Researcher: The target is a Knr4/Smi1-like domain-containing protein from Burkholderiaceae.

Target sequence: MTFNRWFETQFGCPVPVGLTEYLTEHPSGAENGYGPRLWTAEAIQEETDDRQFASNGVCIIGASDSLSHILLRARDGRVFIVDSRDPRSVDAWFSDLGTMISLLNLE

Starting minibinder: SIVEKIKKFLEKVKDEIVELLAGDKFEDEEDLKKTVRYVAKHLLIKQGLTTPNTVSRYADVIDKFVDEVVRRVKALQ

Predicted complex (target, then binder):
Amino acid sequence: MTFNRWFETQFGCPVPVGLTEYLTEHPSGAENGYGPRLWTAEAIQEETDDRQFASNGVCIIGASDSLSHILLRARDGRVFIVDSRDPRSVDAWFSDLGTMISLLNLE
Amino acid sequence: SIVEKIKKFLEKVKDEIVELLAGDKFEDEEDLKKTVRYVAKHLLIKQGLTTPNTVSRYADVIDKFVDEVVRRVKALQ
Repeated sequence: MTFNRWFETQFGCPVPVGLTEYLTEHPSGAENGYGPRLWTAEAIQEETDDRQFASNGVCIIGASDSLSHILLRARDGRVFIVDSRDPRSVDAWFSDLGTMISLLNLE
Repeated sequence: SIVEKIKKFLEKVKDEIVELLAGDKFEDEEDLKKTVRYVAKHLLIKQGLTTPNTVSRYADVIDKFVDEVVRRVKALQ
């Protein structure tokens, strides 16, 4: 299933522009060499399904380390870096994925 | 010294961070502070100026940078 079809099926809304741009520009993922890492479309889909995050209206798009998840809210494309054991514990947030990529110099 | 290198690097990136975050709408100043701290920490690690295990040693320098960035972002909004 294509990422766009999967996303729209799971969340009932189109893929946010920032996520579409990320997947186009970074088909193999993005990182800053140590710490934050953003995943491929296939990994995002697989991990979101495996962890059942869609029931909370979010997909997991990466990890900062073994203790942090990077979540994207489907409805508006906001991005949250959260504790992996407690997603209510937010360490950082960004209005969109493009802003996060720029601020962290992800490549 | 490592502290002076950190100060110099943070000064170099400050304006860009302020510019990028000024376009965002944070409802809570504490969320903005957490975000700036996260960005500063990980840019320092990427630059090789500290590590995940040692970044806490520079909390005073980082916190001063955070306060300045937050002040400038709020002034632009």

Modeller: All structures and outcomes here are computed predictions, not experimental measurements.

Researcher: In the binder, Ile17 in helix 1 touches target Leu103, and Asp31 in helix 2 hydrogen-bonds to target Trp93. Is Ile17 to Tyr with Asp31 to Val worth pursuing for binding?

Modeller: No, it is predicted to bind worse. Both positions keep their partners, but valine cannot make the hydrogen bond. That may be the cost, though neither replacement is isolated.

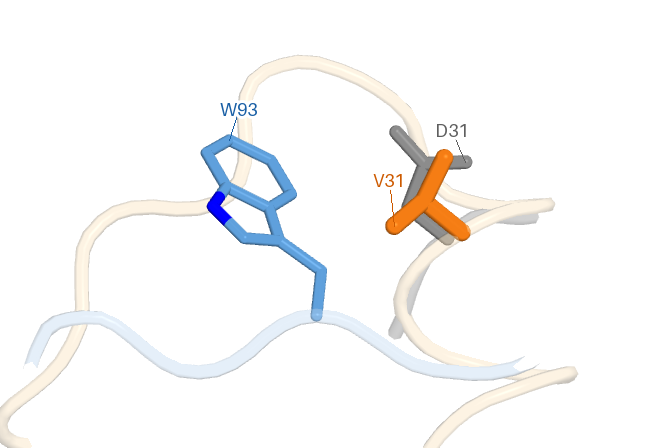
Asp31 to Val beside target Trp93, with the old side chain gray, the new one orange and the target blue. Here and below, any dashes link polar atoms that lie close in one sampled model; a bond that most other predictions lack is treated as absent in the text.

Researcher: Binder Leu20, in helix 1, rests against target Ser102 and Leu103. Is binding worse or better with Leu20 to Val?

Modeller: Neither; the prediction is about unchanged. Valine loses Ser102 but still reaches Leu103, which seems sufficient.

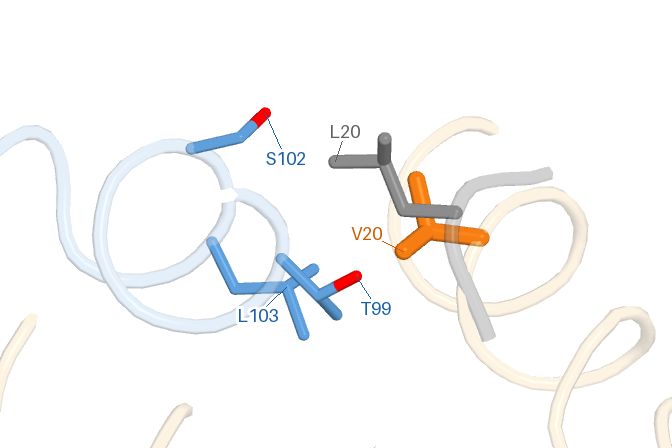
Leu20 to Val, with target Thr99, Ser102 and Leu103.

Researcher: In binder helix 2, Asp31 meets target Trp93, while Val39 touches Phe94, Leu103 and Leu104. Does Asp31 to Glu with Val39 to Ile strengthen or weaken the complex?

Modeller: It strengthens the modelled complex, and both enter the working design. The longer glutamate keeps the Trp93 hydrogen bond and adds a salt bridge to target Arg78, while isoleucine covers Phe94 and Leu103. Binder Lys34 and His42 gain hydrogen bonds to the target backbone, though Lys46 loses its polar links. The new bridge plausibly helps, but the credit belongs to the pair.

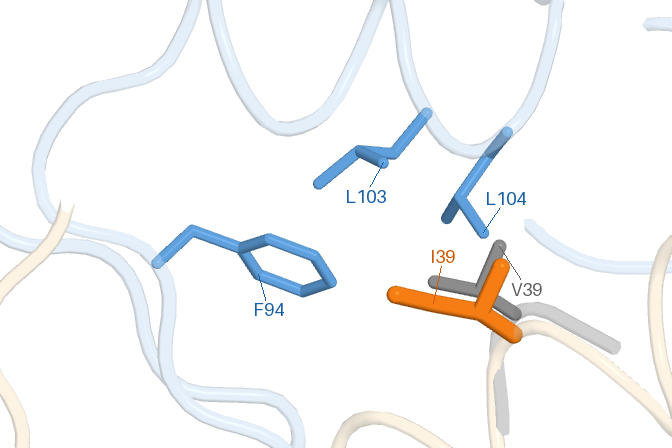
Val39 to Ile, with target Phe94, Leu103 and Leu104.

Researcher: Binder loop residue Asp24 touches target Phe94 and hydrogen-bonds to Ser95, and Glu31 holds target Arg78 and Trp93. Does the variant with Asp24 to Asn and Glu31 to Phe bind more tightly than the working design?

Modeller: No, far less tightly, by prediction. Asparagine keeps the Ser95 bonds, while phenylalanine lies against target Val90 and Trp93 without glutamate's salt bridge or hydrogen bond. Removing either acid could contribute.

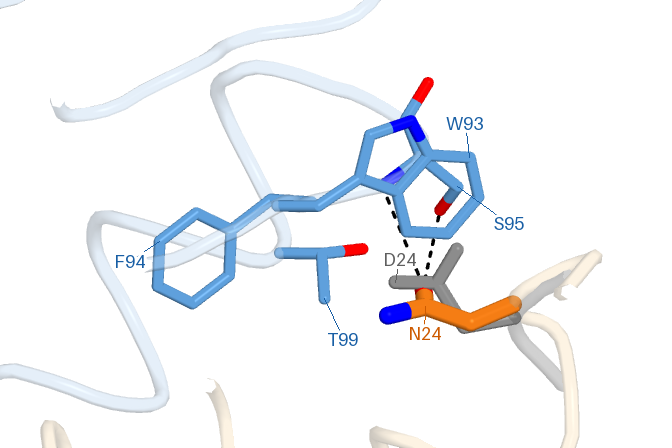
Asp24 to Asn, with target Trp93, Phe94, Ser95 and Thr99.

Researcher: What happens to binding if only that bridging residue changes, Glu31 to Tyr?

Modeller: Predicted binding gets weaker. Tyrosine touches target Trp93, but the salt bridge and hydrogen bond vanish, suggesting that aromatic packing cannot replace them.

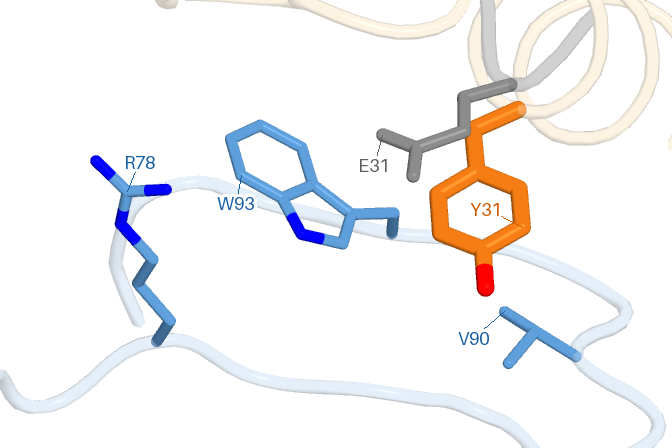
Glu31 to Tyr, with target Arg78, Val90 and Trp93.

Researcher: Back at the binder leucine against target Ser102 and Leu103, is Leu20 to Ala worth pursuing?

Modeller: No, it is expected to bind worse. Alanine touches only Leu103, and binder Ile17 loses contact with that residue. A methyl group is probably too small to support this hydrophobic cluster.

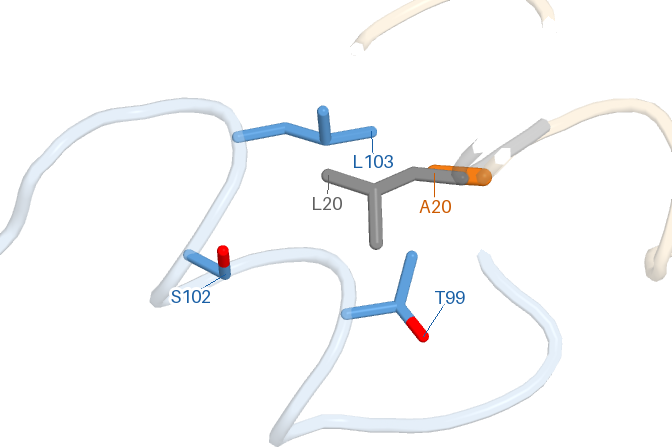
Leu20 to Ala, with target Thr99, Ser102 and Leu103.

Researcher: At the same site, is binding worse or better with Leu20 to Thr?

Modeller: Neither, as modelled. Threonine retains target Leu103 and loses Ser102. It is shaped like valine, so modest branched bulk appears adequate, even with a hydroxyl.

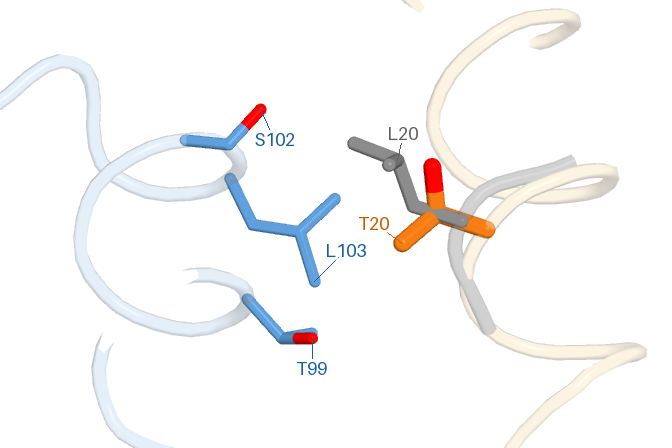
Leu20 to Thr, with target Thr99, Ser102 and Leu103.

Researcher: Lys46, late in binder helix 2, leans on target Asn32 and Asn105. Does Lys46 to Ala strengthen or weaken the complex?

Modeller: It does neither in the prediction. Alanine keeps only Asn32, so the long, charged side chain looks dispensable.

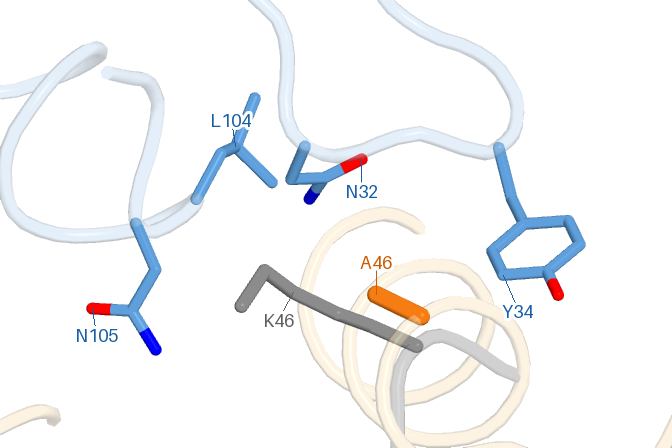
Lys46 to Ala, with target Asn32, Tyr34, Leu104 and Asn105.

Researcher: Binder Ile17 contacts target Leu103. Does the Ile17 to Trp variant bind more tightly than the working design?

Modeller: No, about as tightly, by prediction. Tryptophan also meets just Leu103, and contacts elsewhere come and go. Its extra bulk apparently finds nothing more to cover.

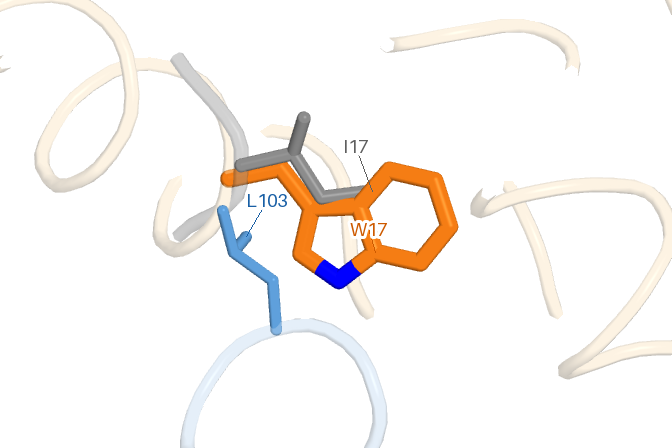
Ile17 to Trp, with target Leu103.

Researcher: The binder's loop residue Phe26 lies against target Trp93, and its helix 2 residue Leu43 against target Leu104. What happens with Phe26 to His and Leu43 to Pro?

Modeller: Computed binding gets weaker. Histidine hydrogen-bonds to the Trp93 backbone, but proline makes no lasting target contact. Proline also tends to disrupt helices, making it a plausible but unconfirmed cause.

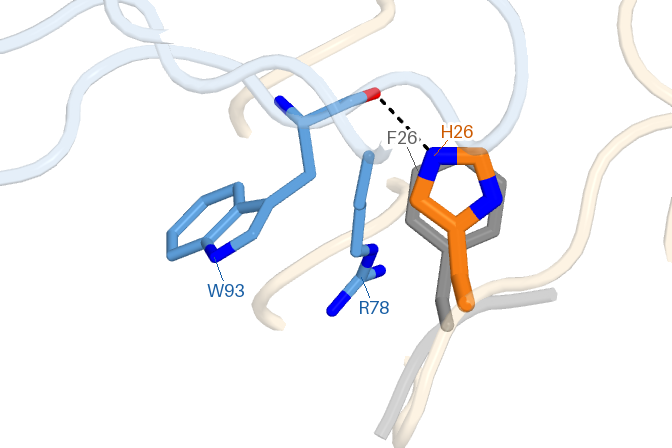
Phe26 to His, with target Arg78 and Trp93.

Researcher: Binder Glu31 pairs with target Arg78. His42, on the same helix, touches target Pro36 and hydrogen-bonds to Asn32 and the Leu104 backbone. Is Glu31 to Lys with His42 to Tyr worth pursuing?

Modeller: No, it is predicted to bind worse. Lysine merely touches target Trp93, and tyrosine trades the Leu104 backbone bond for one to target Tyr34. Reversing the charge near Arg78 probably hurts, although tyrosine may contribute.

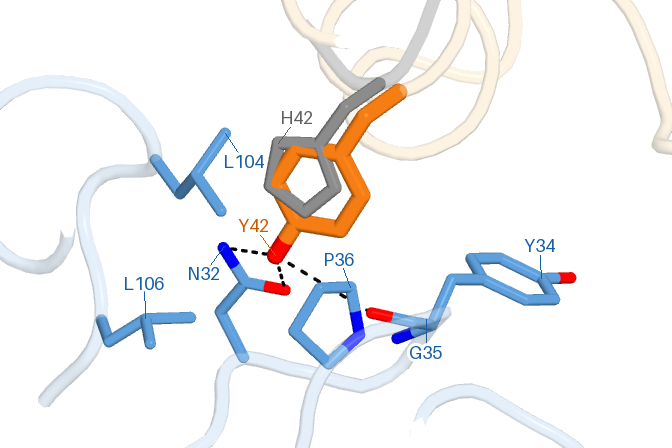
His42 to Tyr, with target residues including Asn32, Tyr34, Pro36 and Leu104.

Researcher: Binder Asp24 bonds to target Ser95. Thr35, in binder helix 2, sits against target Ala92 and Phe94 and hydrogen-bonds to the Trp93 backbone. Is binding worse or better with Asp24 to Lys and Thr35 to Leu?

Modeller: Far worse in the prediction. The binder's placement is too uncertain for contacts to explain why. Leucine lacks threonine's hydroxyl and lysine reverses a charge, so either could matter.

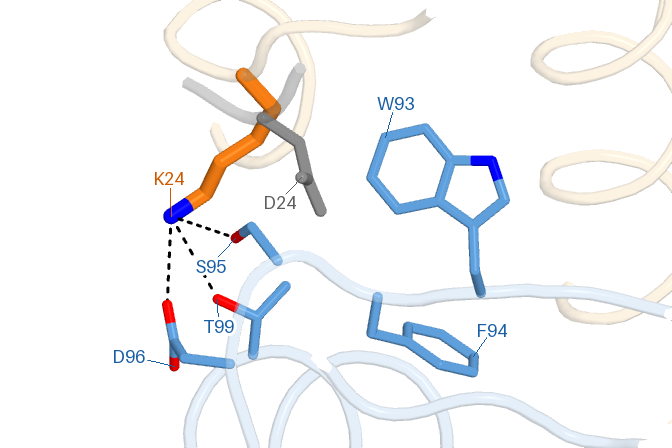
Asp24 to Lys, with target residues including Phe94, Ser95 and Asp96.

Researcher: Returning to the binder ring against target Trp93, does Phe26 to Val strengthen or weaken the complex?

Modeller: It does neither, as modelled. Valine touches target Trp93 and Phe94, suggesting that this position needs no aromatic ring.

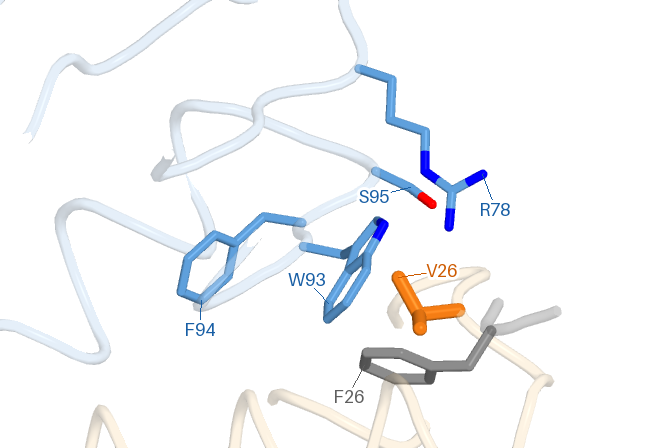
Phe26 to Val, with target Arg78, Trp93, Phe94 and Ser95.

Researcher: Binder His42 engages target Asn32, Pro36 and Leu104. Does the His42 to Ala variant bind more tightly than the working design?

Modeller: No, predicted binding is about the same. Alanine only grazes Asn32 and Leu104, but binder Lys46 regains a hydrogen bond to the target's Asn105 backbone and a salt bridge to Glu107, which may compensate.

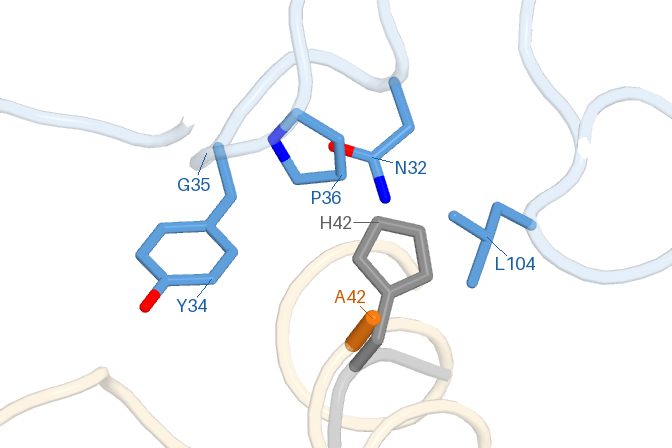
His42 to Ala, with target residues including Asn32, Pro36 and Leu104.

Researcher: Binder Asp24 touches target Phe94 and bonds to both the side chain and backbone of Ser95. What happens to binding with Asp24 to Gln?

Modeller: It improves in the prediction, and Gln24 joins the working design. Glutamine gives up the bond to the Ser95 side chain, keeps the backbone bond and Phe94, and reaches target Thr99. A longer, neutral side chain may fit this surface better.

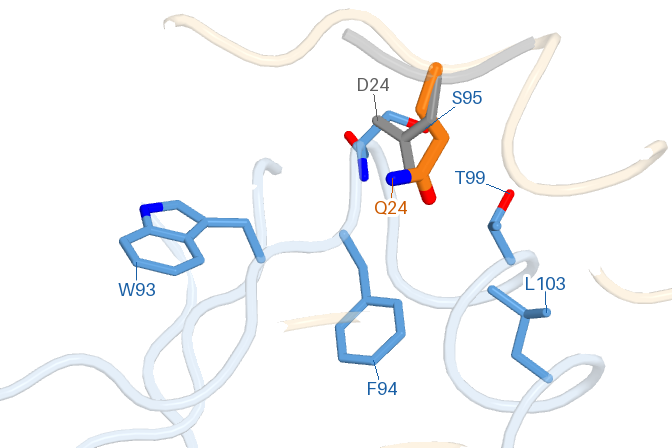
Asp24 to Gln, with target residues including Phe94, Ser95 and Thr99.

Researcher: Thr50, in a binder loop, has no persistent target contact. Is Thr50 to Val worth pursuing?

Modeller: Not for binding, which is predicted to stay about level. Valine finds no regular partner either, presumably because it lies outside the interface.

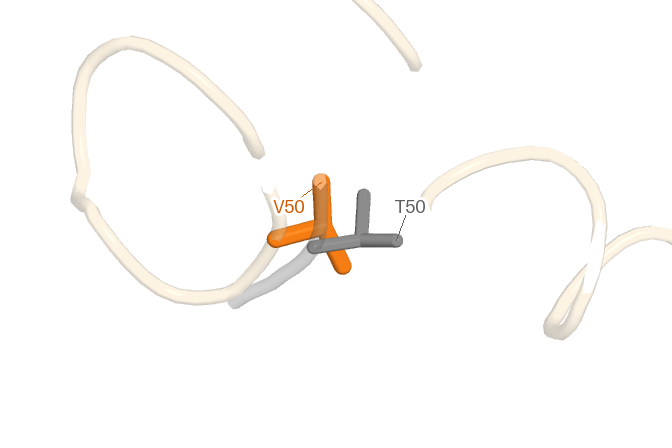
Thr50 to Val, with no target residue near enough to draw.

Researcher: Binder Leu43 touches target Leu104, and binder Lys46 touches target Asn32 and Asn105. Is binding worse or better with Leu43 to Asn and Lys46 to Arg?

Modeller: Neither, as computed. Arginine keeps lysine's partners, while asparagine hydrogen-bonds to target Asn105 and the Leu103 backbone, perhaps offsetting the lost hydrophobic contact.

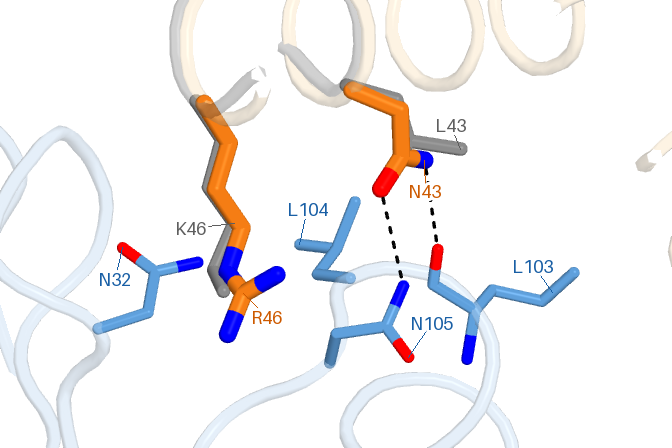
Leu43 to Asn and Lys46 to Arg, with target Asn32, Leu103, Leu104 and Asn105.

Researcher: Binder Ile39 nestles against target Phe94 and Leu103, with Lys46 still beside target Asn32 and Asn105. Does Ile39 to Phe with Lys46 to Ser strengthen or weaken the complex?

Modeller: It greatly weakens the modelled complex. Phenylalanine trades Phe94 for target Leu104, serine touches target Tyr34, and binder Ile17, Gln24 and Phe26 each lose packing. Since alanine is tolerated at 46, the bulky ring at 39 is the likelier cause, though it is not isolated.

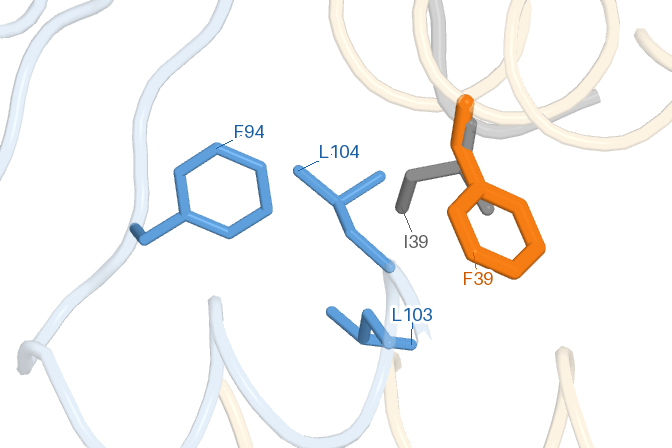
Ile39 to Phe, with target Phe94, Leu103 and Leu104.

Researcher: Which design is best overall?

Modeller: The one carrying Asp24 to Gln, Asp31 to Glu and Val39 to Ile. It is predicted to bind far better than the start, with a confidently modelled interface.

Final sequence: SIVEKIKKFLEKVKDEIVELLAGQKFEDEEELKKTVRYIAKHLLIKQGLTTPNTVSRYADVIDKFVDEVVRRVKALQ

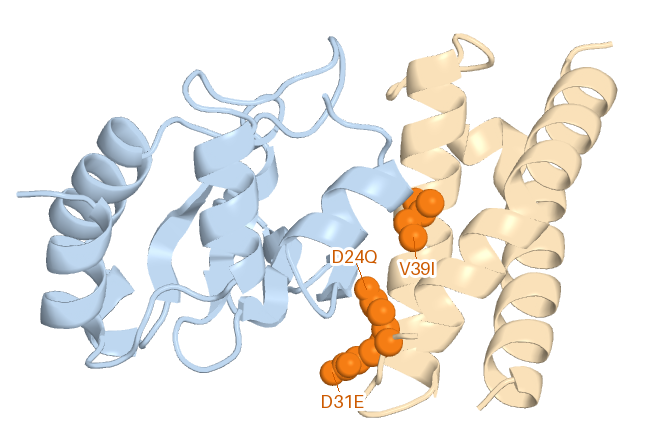
The final complex, with the target pale blue, the binder pale orange and side chains that differ from the start as orange spheres.

Researcher: What does this target want from a binder?

Modeller: The predictions favor hydrophobic cover for target Phe94, Leu103 and Leu104, bordered by polar anchors. On the binder, that means a branched aliphatic residue at 39, something larger than alanine at 20, glutamine at 24 for the target's Ser95 backbone and Thr99, and glutamate at 31 for its Arg78 and Trp93. Binder Leu21, Thr35 and Tyr38 also line the interface, though no variant isolates their roles. Positions 17, 26, 42, 43, 46 and 50 accept some replacements without gain.

The predictions disfavor losing the acid at 31 or shrinking 20 to alanine. On the less certain evidence of paired replacements, they also argue against lysine at 24, leucine at 35, phenylalanine at 39 and proline at 43.